The target was a YgiT-type zinc finger protein from Enterococcus, possibly a single domain of it: MYCANCKKEMKDSTTKMEAPGKESTVEVVNIPSSICPNCEAQVVDSITAALVYKSAKKCKEATLDFDKLSGIGIMAGKLSK

The starting design was an antibody Fv: VH: EVQLVESGGGLVQPGKSLKLSCEASGFTFSSYPMHWVRQAPGRGLESVAYISPKGKNIKYADAVKGRFTVSRDNAKNLLFLQMNILKSEDTAMYYCARQSGPLFYWGQGTMVTVSS VL: DIQMTQSPSSLPASLGDRVTINCQASQDISLSLNWYQQKPGKAPKLLIYYADILNDGVPSRFSGSGSGRDSSFTISSLESEDIGSYYCQQLDSLPFTFGPGTKLEIK

The predicted pose of the binder on its target:
Amino acid sequence: MYCANCKKEMKDSTTKMEAPGKESTVEVVNIPSSICPNCEAQVVDSITAALVYKSAKKCKEATLDFDKLSGIGIMAGKLSK
Amino acid sequence: EVQLVESGGGLVQPGKSLKLSCEASGFTFSSYPMHWVRQAPGRGLESVAYISPKGKNIKYADAVKGRFTVSRDNAKNLLFLQMNILKSEDTAMYYCARQSGPLFYWGQGTMVTVSS
Amino acid sequence: DIQMTQSPSSLPASLGDRVTINCQASQDISLSLNWYQQKPGKAPKLLIYYADILNDGVPSRFSGSGSGRDSSFTISSLESEDIGSYYCQQLDSLPFTFGPGTKLEIK
């Protein structure tokens, strides 16, 4: 994957996102992302991002670790196709 | 609670300039990308400008490139749209919007009328 | 820029009807699509994000589906408060462009 601005090959990384939870905002951590080594722009693929928001919507806790859900996220994207 | 209040709209003649402001409150302004979106009377929504949380990345709609400049002052929680060389087709309600992933939070808008 | 189209442009319907609005993108946008309702003189209200996730406080009669280039929005049983204009918005590539809108009217 290449950065849309810099045209540099992007590197694997993780990021965090805030999403609405069942009762309050949830911080979702350890989300797979790509980062540009030049401008530091981060990209989260739309299937992963949708899973973040779907998972957070059911969550009552303040923090949700995506890595503990990583099998569900990856398999959900592949199985639905 | 997210609040966005636009100001600076009004009646202006073609070829003149106008600067819009958006005051943000109820969230950490510097953490969120911001947008300007406009709507001509009786028409649909049209994206105008995007600015990243720290202002490093900016994108304009083709119709306003070279005429409009988006900027932000993160210390004052302000978003700006400098509109130069205004045309009658720029007549619209201008909305300030905060983006949080797919979630967009909107102000009530400020009206800009460009007329002779 | 990604071009968005909507159909129909105007939709007369009766209370209790099932209504469907379609949105098409000029390229694959995966699940990166929002649906908005707008009342005259008001800011747009986000109803559905990422194609099918219902925003908080939005009634369950609203739903969305689709991915790639084709998406749809459905009201299962039209109520009088649902009158207004509806817009899709792609979130795949900046600028995040909107469809031209669908005006929903009571017939």

Computation supplied both the structures and the verdicts on whether a substitution helped, hurt or left binding alone; nothing was measured. Numbering is sequential along each chain. H: and L: mark the antibody's heavy and light chains, and unprefixed residues are the target's.

The Fv sat mainly against a helical stretch from Ser46 to Lys57. H:Pro102, H:Leu103, L:Tyr49, L:Tyr50 and L:Ile53 surrounded Tyr53. L:Asp52 and L:Asp56 formed salt bridges with Lys54 and Lys57, respectively, while L:Ser30 hydrogen-bonded to Ser46 and H:Asn57 to Asn5 in a loop.

## Mutant 1

This mutant had leucine in place of H:Ser100, valine in place of L:Tyr49 and glycine in place of L:Asp52. The serine had grazed Tyr53, the framework tyrosine had leaned against it, and the aspartate had paired with Lys54.

It ranked lower than the start and could not be placed reliably on the target. Losing an aromatic contact, a salt bridge or both may have been responsible.

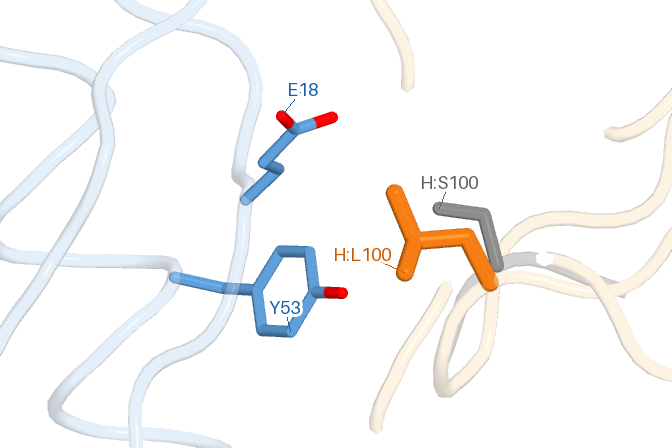
Leucine in place of H:Ser100, overlaid on the earlier pose near Glu18 and Tyr53, with the old side chain gray, the new one orange and target residues blue. These views use one predicted model apiece and draw its polar contacts as dashes; the text follows the consensus of the predictions, so the two can differ.

## Mutant 2

Aspartate went in place of H:Phe104, a CDR-H3 residue without a stable target contact.

The modelled interaction got weaker, and the pose became uncertain. Target contacts did not explain this; the ring may have supported the loop from within the antibody.

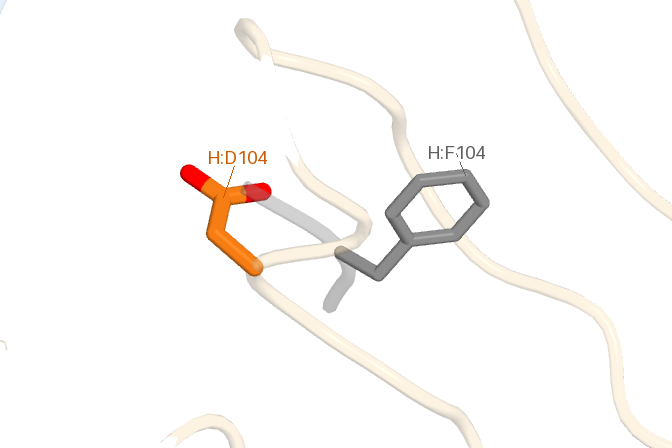
Aspartate in place of H:Phe104, with no target residue close enough to draw.

## Mutant 3

The substitutions were glutamine in place of H:Gly101, phenylalanine in place of H:Leu103 and lysine in place of L:Leu94. The glycine had brushed Tyr53, H:Leu103 had rested against Pro20 and Tyr53, and L:Leu94 had made no lasting contact.

The mutant ranked higher and became the running best. H:Phe103 kept both partners, H:Gln101 still only brushed Tyr53, and L:Lys94 stayed clear. Ser46 gained a backbone hydrogen bond from L:Leu31 and contact with L:Tyr50. A flat ring plausibly suited the proline and tyrosine, though no substitution could be credited separately.

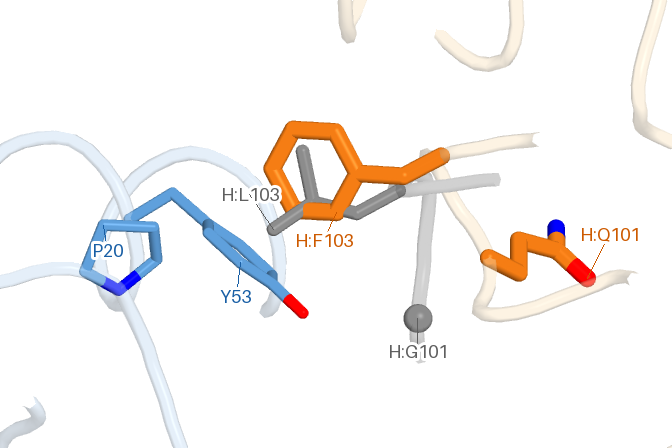
Phenylalanine in place of H:Leu103 and glutamine in place of H:Gly101, with Pro20 and Tyr53.

## Mutant 4

Asparagine was put in place of L:Ser32, which had skimmed Ser46 from CDR-L1.

The ranking hardly moved, so the running best stood. Asparagine made the same marginal contact, suggesting that either small polar residue would serve.

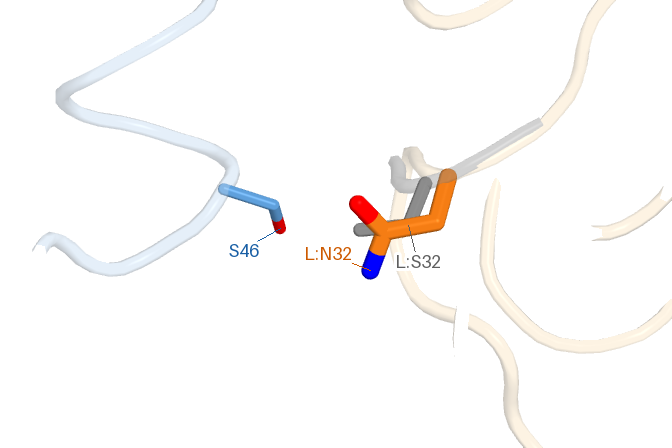
Asparagine in place of L:Ser32, beside Ser46.

## Mutant 5

Here valine stood in place of H:Phe103, asparagine in place of L:Ser30 and glutamate in place of L:Asp56. The old residues had, respectively, touched Pro20 and Tyr53, hydrogen-bonded to Ser46 and paired with Lys57.

The modelled interaction got much weaker, with no dependable pose. Valine may have been too short to reach both partners, although the lengthened polar side chains could also have contributed.

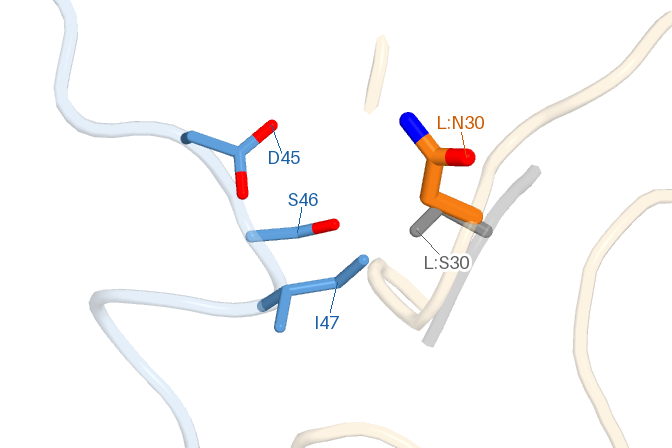
Asparagine in place of L:Ser30, with Asp45, Ser46 and Ile47.

## Mutant 6

The only substitution was tryptophan in place of L:Tyr49, one of the residues surrounding Tyr53.

This ranked far lower, and its position on the target was unresolved. Aromatic character alone was evidently insufficient; the double ring was perhaps too bulky.

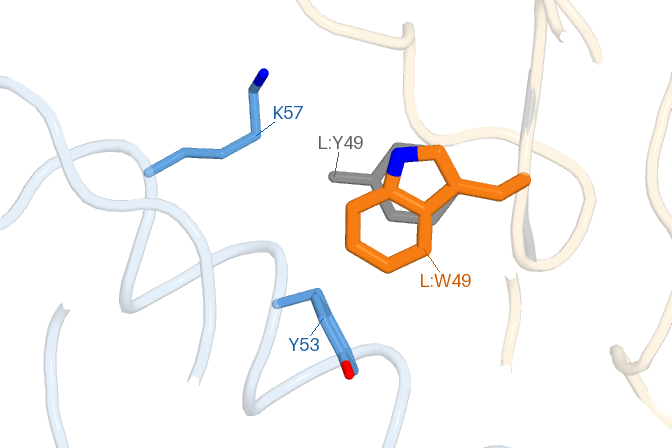
Tryptophan in place of L:Tyr49, overlaid on the earlier pose near Tyr53 and Lys57.

## Mutant 7

Lysines went in place of H:Pro33 and H:Pro53, and leucine in place of H:Ser100. None of these three CDR residues was in consistent contact in the running best.

The modelled interaction stayed about as strong, and the substitutions were not kept. The new side chains did not engage the target either, which probably explained the indifference.

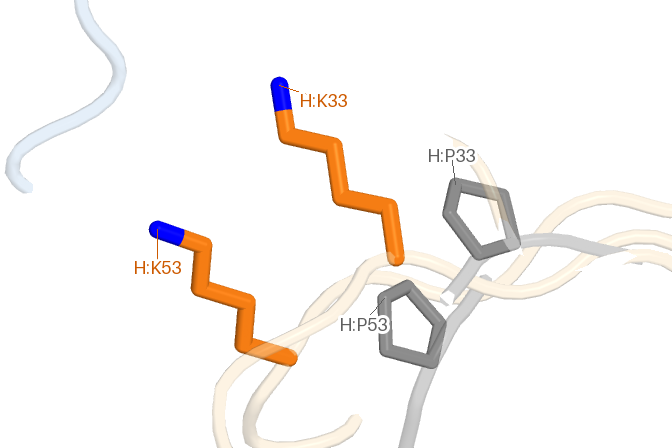
Lysines in place of H:Pro33 and H:Pro53, with no target residue within drawing range.

## Mutant 8

Glutamine was tried in place of L:Tyr49, whose ring lay against Tyr53.

The design fell far down the ranking and lacked a trustworthy pose. A flexible amide presumably could not supply the ring's flat surface. Together with tryptophan, this suggested a need for tyrosine's particular size and shape.

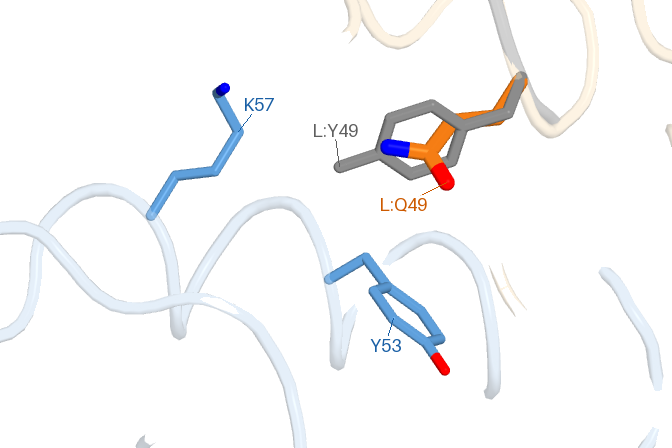
Glutamine in place of L:Tyr49, overlaid on the earlier pose near Tyr53 and Lys57.

## Mutant 9

This mutant carried isoleucine in place of H:Phe103, lysine in place of L:Ser32 and phenylalanine in place of L:Tyr49. Both old rings had contacted Tyr53, H:Phe103 had also met Pro20, and the serine had just reached Ser46.

It ranked far lower, and no convincing complex emerged. The lost ring, the added charge and the missing hydroxyl were all possible causes.

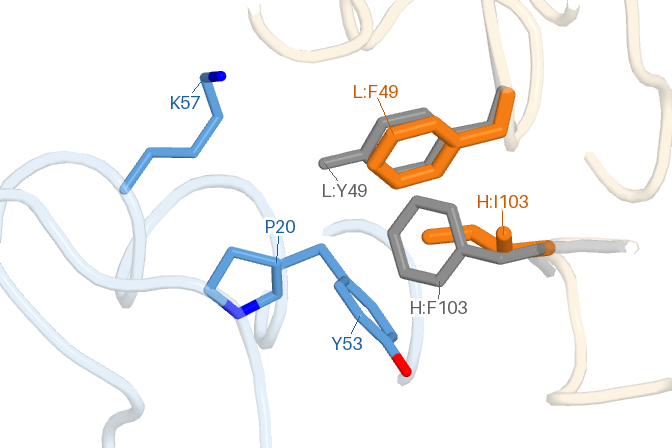
Isoleucine in place of H:Phe103 and phenylalanine in place of L:Tyr49, overlaid on the earlier pose with Pro20, Tyr53 and Lys57.

## Mutant 10

Aspartate was introduced in place of L:Tyr50, which had stretched from CDR-L2 across Ser46, Ala49, Ala50 and Tyr53.

A much weaker modelled interaction followed, with the placement in doubt. The alanines offered a nonpolar patch that a short, charged side chain would likely cover poorly.

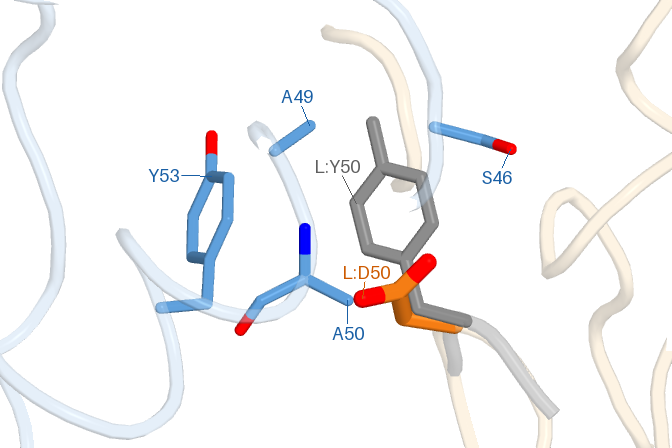
Aspartate in place of L:Tyr50, overlaid on the earlier pose with Ser46, Ala49, Ala50 and Tyr53.

## Mutant 11

Tyrosine went in place of H:Ser100, a CDR-H3 residue that had no regular partner on the target.

The modelled interaction got stronger, making this the running best. H:Tyr100 lay against Glu18 and hydrogen-bonded to its backbone, while H:Gln101 now met Met17. Tyrosine's reach and hydroxyl probably let it engage this strand, which leucine had not done in mutant 7.

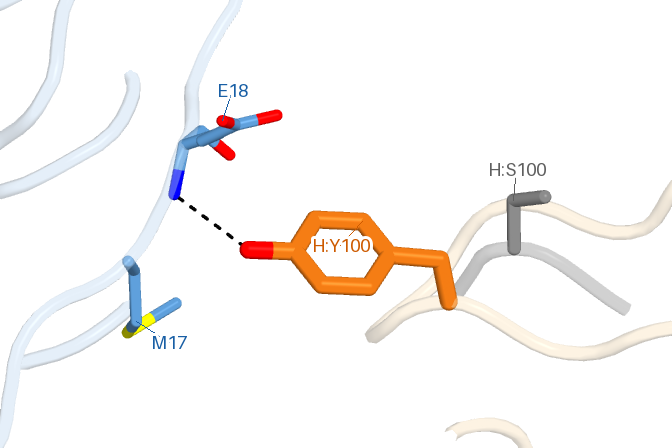
Tyrosine in place of H:Ser100, with Met17 and Glu18.

## Mutant 12

Arginine was set in place of L:Tyr50, the ring covering Ser46, Ala49, Ala50 and Tyr53.

The mutant ranked far lower and could not be positioned with confidence. Since both charges had now fared badly here, the patch seemed to favor a broad, uncharged side chain.

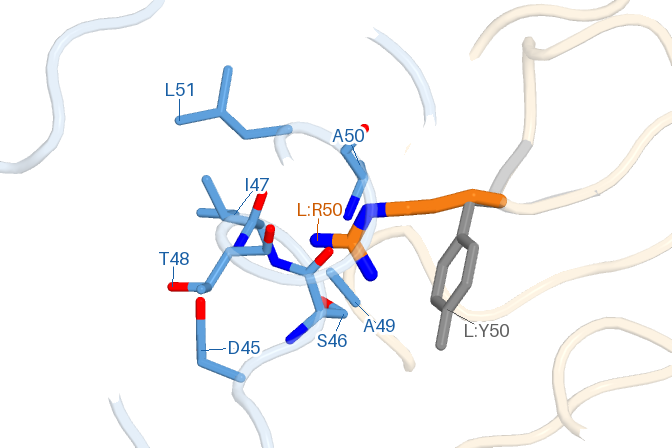
Arginine in place of L:Tyr50, overlaid on the earlier pose beside target residues Asp45 through Leu51.

## Mutant 13

The substitutions were alanine in place of H:Tyr100, tyrosine in place of H:Phe103 and phenylalanine in place of L:Leu31. H:Tyr100 had engaged Glu18, and H:Phe103 had met Pro20 and Tyr53. L:Leu31 had touched Ile47 and made a backbone hydrogen bond with Ser46.

The modelled interaction weakened sharply, leaving the pose unclear. Alanine presumably forfeited the Glu18 contacts, and either enlarged side chain may have caused crowding.

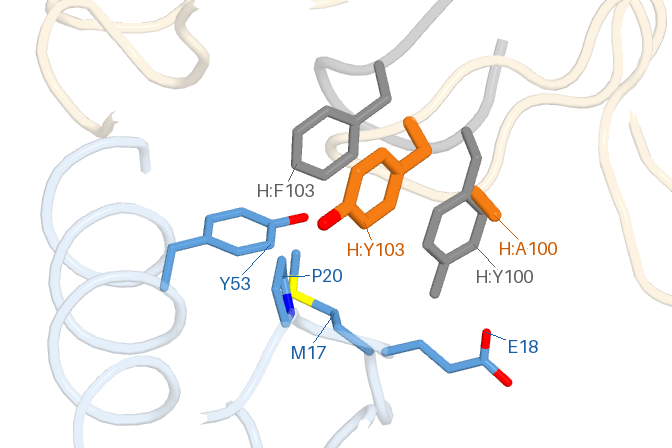
Tyrosine in place of H:Phe103 and alanine in place of H:Tyr100, with Met17, Glu18, Pro20 and Tyr53.

## Mutant 14

Valine went in place of H:Lys59, tyrosine in place of L:Leu31 and arginine in place of L:Ser32. In the running best, the lysine hydrogen-bonded to Asn5, the leucine engaged Ser46 and Ile47, and the serine grazed Ser46.

This combination ranked far lower, without a credible pose. Valine's side chain could not make the hydrogen bond, and two bulky residues may have crowded the helix; their effects were not separated.

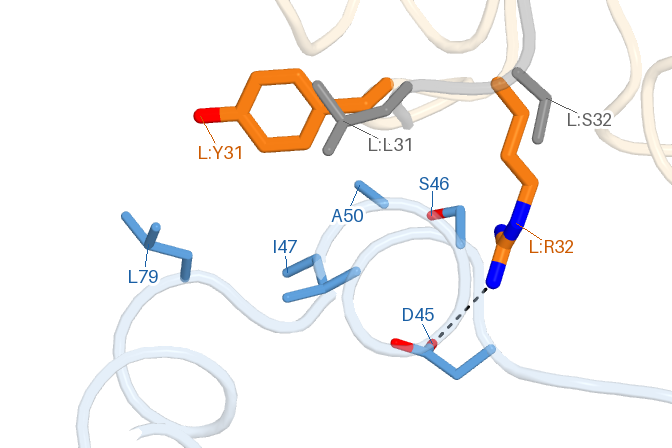
Tyrosine in place of L:Leu31 and arginine in place of L:Ser32, with Asp45, Ser46, Ile47, Ala50 and Leu79.

## Mutant 15

This mutant had glycine in place of L:Ser30, lysine in place of L:Asp92 and glutamine in place of L:Phe96. The serine had hydrogen-bonded to Ser46, while the two CDR-L3 residues had lacked persistent contacts.

It ranked higher, and all three substitutions were kept. L:Gly30 only skimmed Ser46, but L:Leu31 now nestled against that residue; L:Lys92 and L:Gln96 stayed out of contact. Glycine may have let CDR-L1 settle closer, though the contacts did not fully explain the gain.

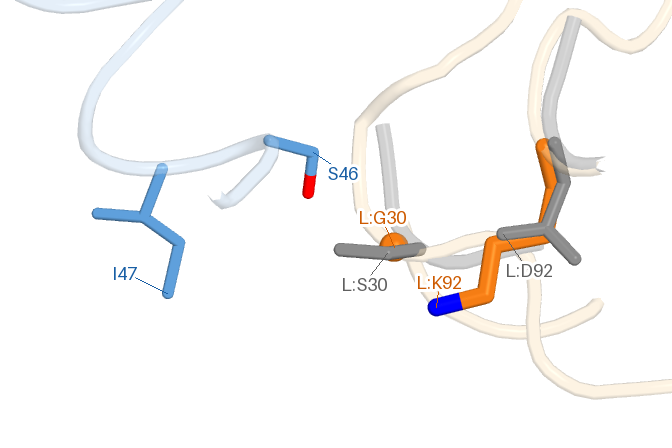
Glycine in place of L:Ser30 and lysine in place of L:Asp92, with Ser46 and Ile47.

## The final design

The overall best combined the substitutions of mutants 3, 11 and 15: VH: EVQLVESGGGLVQPGKSLKLSCEASGFTFSSYPMHWVRQAPGRGLESVAYISPKGKNIKYADAVKGRFTVSRDNAKNLLFLQMNILKSEDTAMYYCARQYQPFFYWGQGTMVTVSS VL: DIQMTQSPSSLPASLGDRVTINCQASQDIGLSLNWYQQKPGKAPKLLIYYADILNDGVPSRFSGSGSGRDSSFTISSLESEDIGSYYCQQLKSKPQTFGPGTKLEIK

It ranked far higher than the start, and its predicted interface was moderately confident.

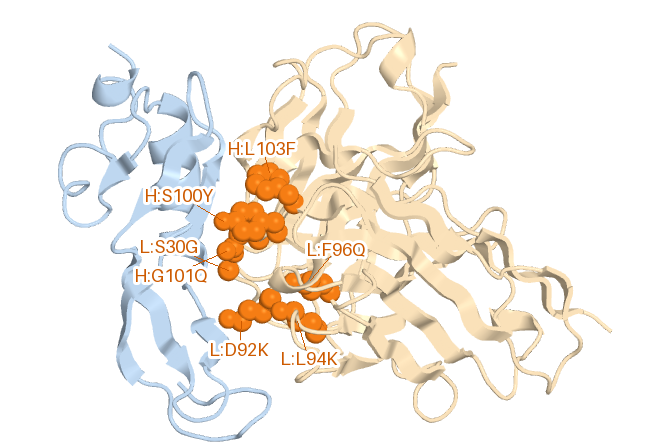
The final complex, with the target pale blue, the binder pale orange and side chains that differ from the start as orange spheres.

The predictions favored enclosing Tyr53 with rings and nonpolar side chains: L:Tyr49, L:Tyr50, L:Ile53, H:Pro102 and H:Phe103. L:Tyr50 also covered the helix's alanines, and H:Phe103 reached Pro20. They also favored tyrosine at H:100, which extended the interface to the strand at Glu18, with H:Gln101 alongside against Met17.

Around this core, the best model kept L:Leu31 against Ser46 and Ile47, acidic L:Asp52 and L:Asp56 opposite Lys54 and Lys57, a backbone hydrogen bond from L:Leu54 to Lys57, and polar H:Asn57 and H:Lys59 at Asn5. None of these was tested alone. The hydrogen bond from L:Ser30 appeared dispensable.

The predictions argued most clearly against charge at L:50, tryptophan or glutamine at L:49, and aspartate at H:104. On weaker evidence from combined substitutions, they also disfavored valine, isoleucine or tyrosine at H:103, aromatic rings at L:31 and long basic side chains at L:32.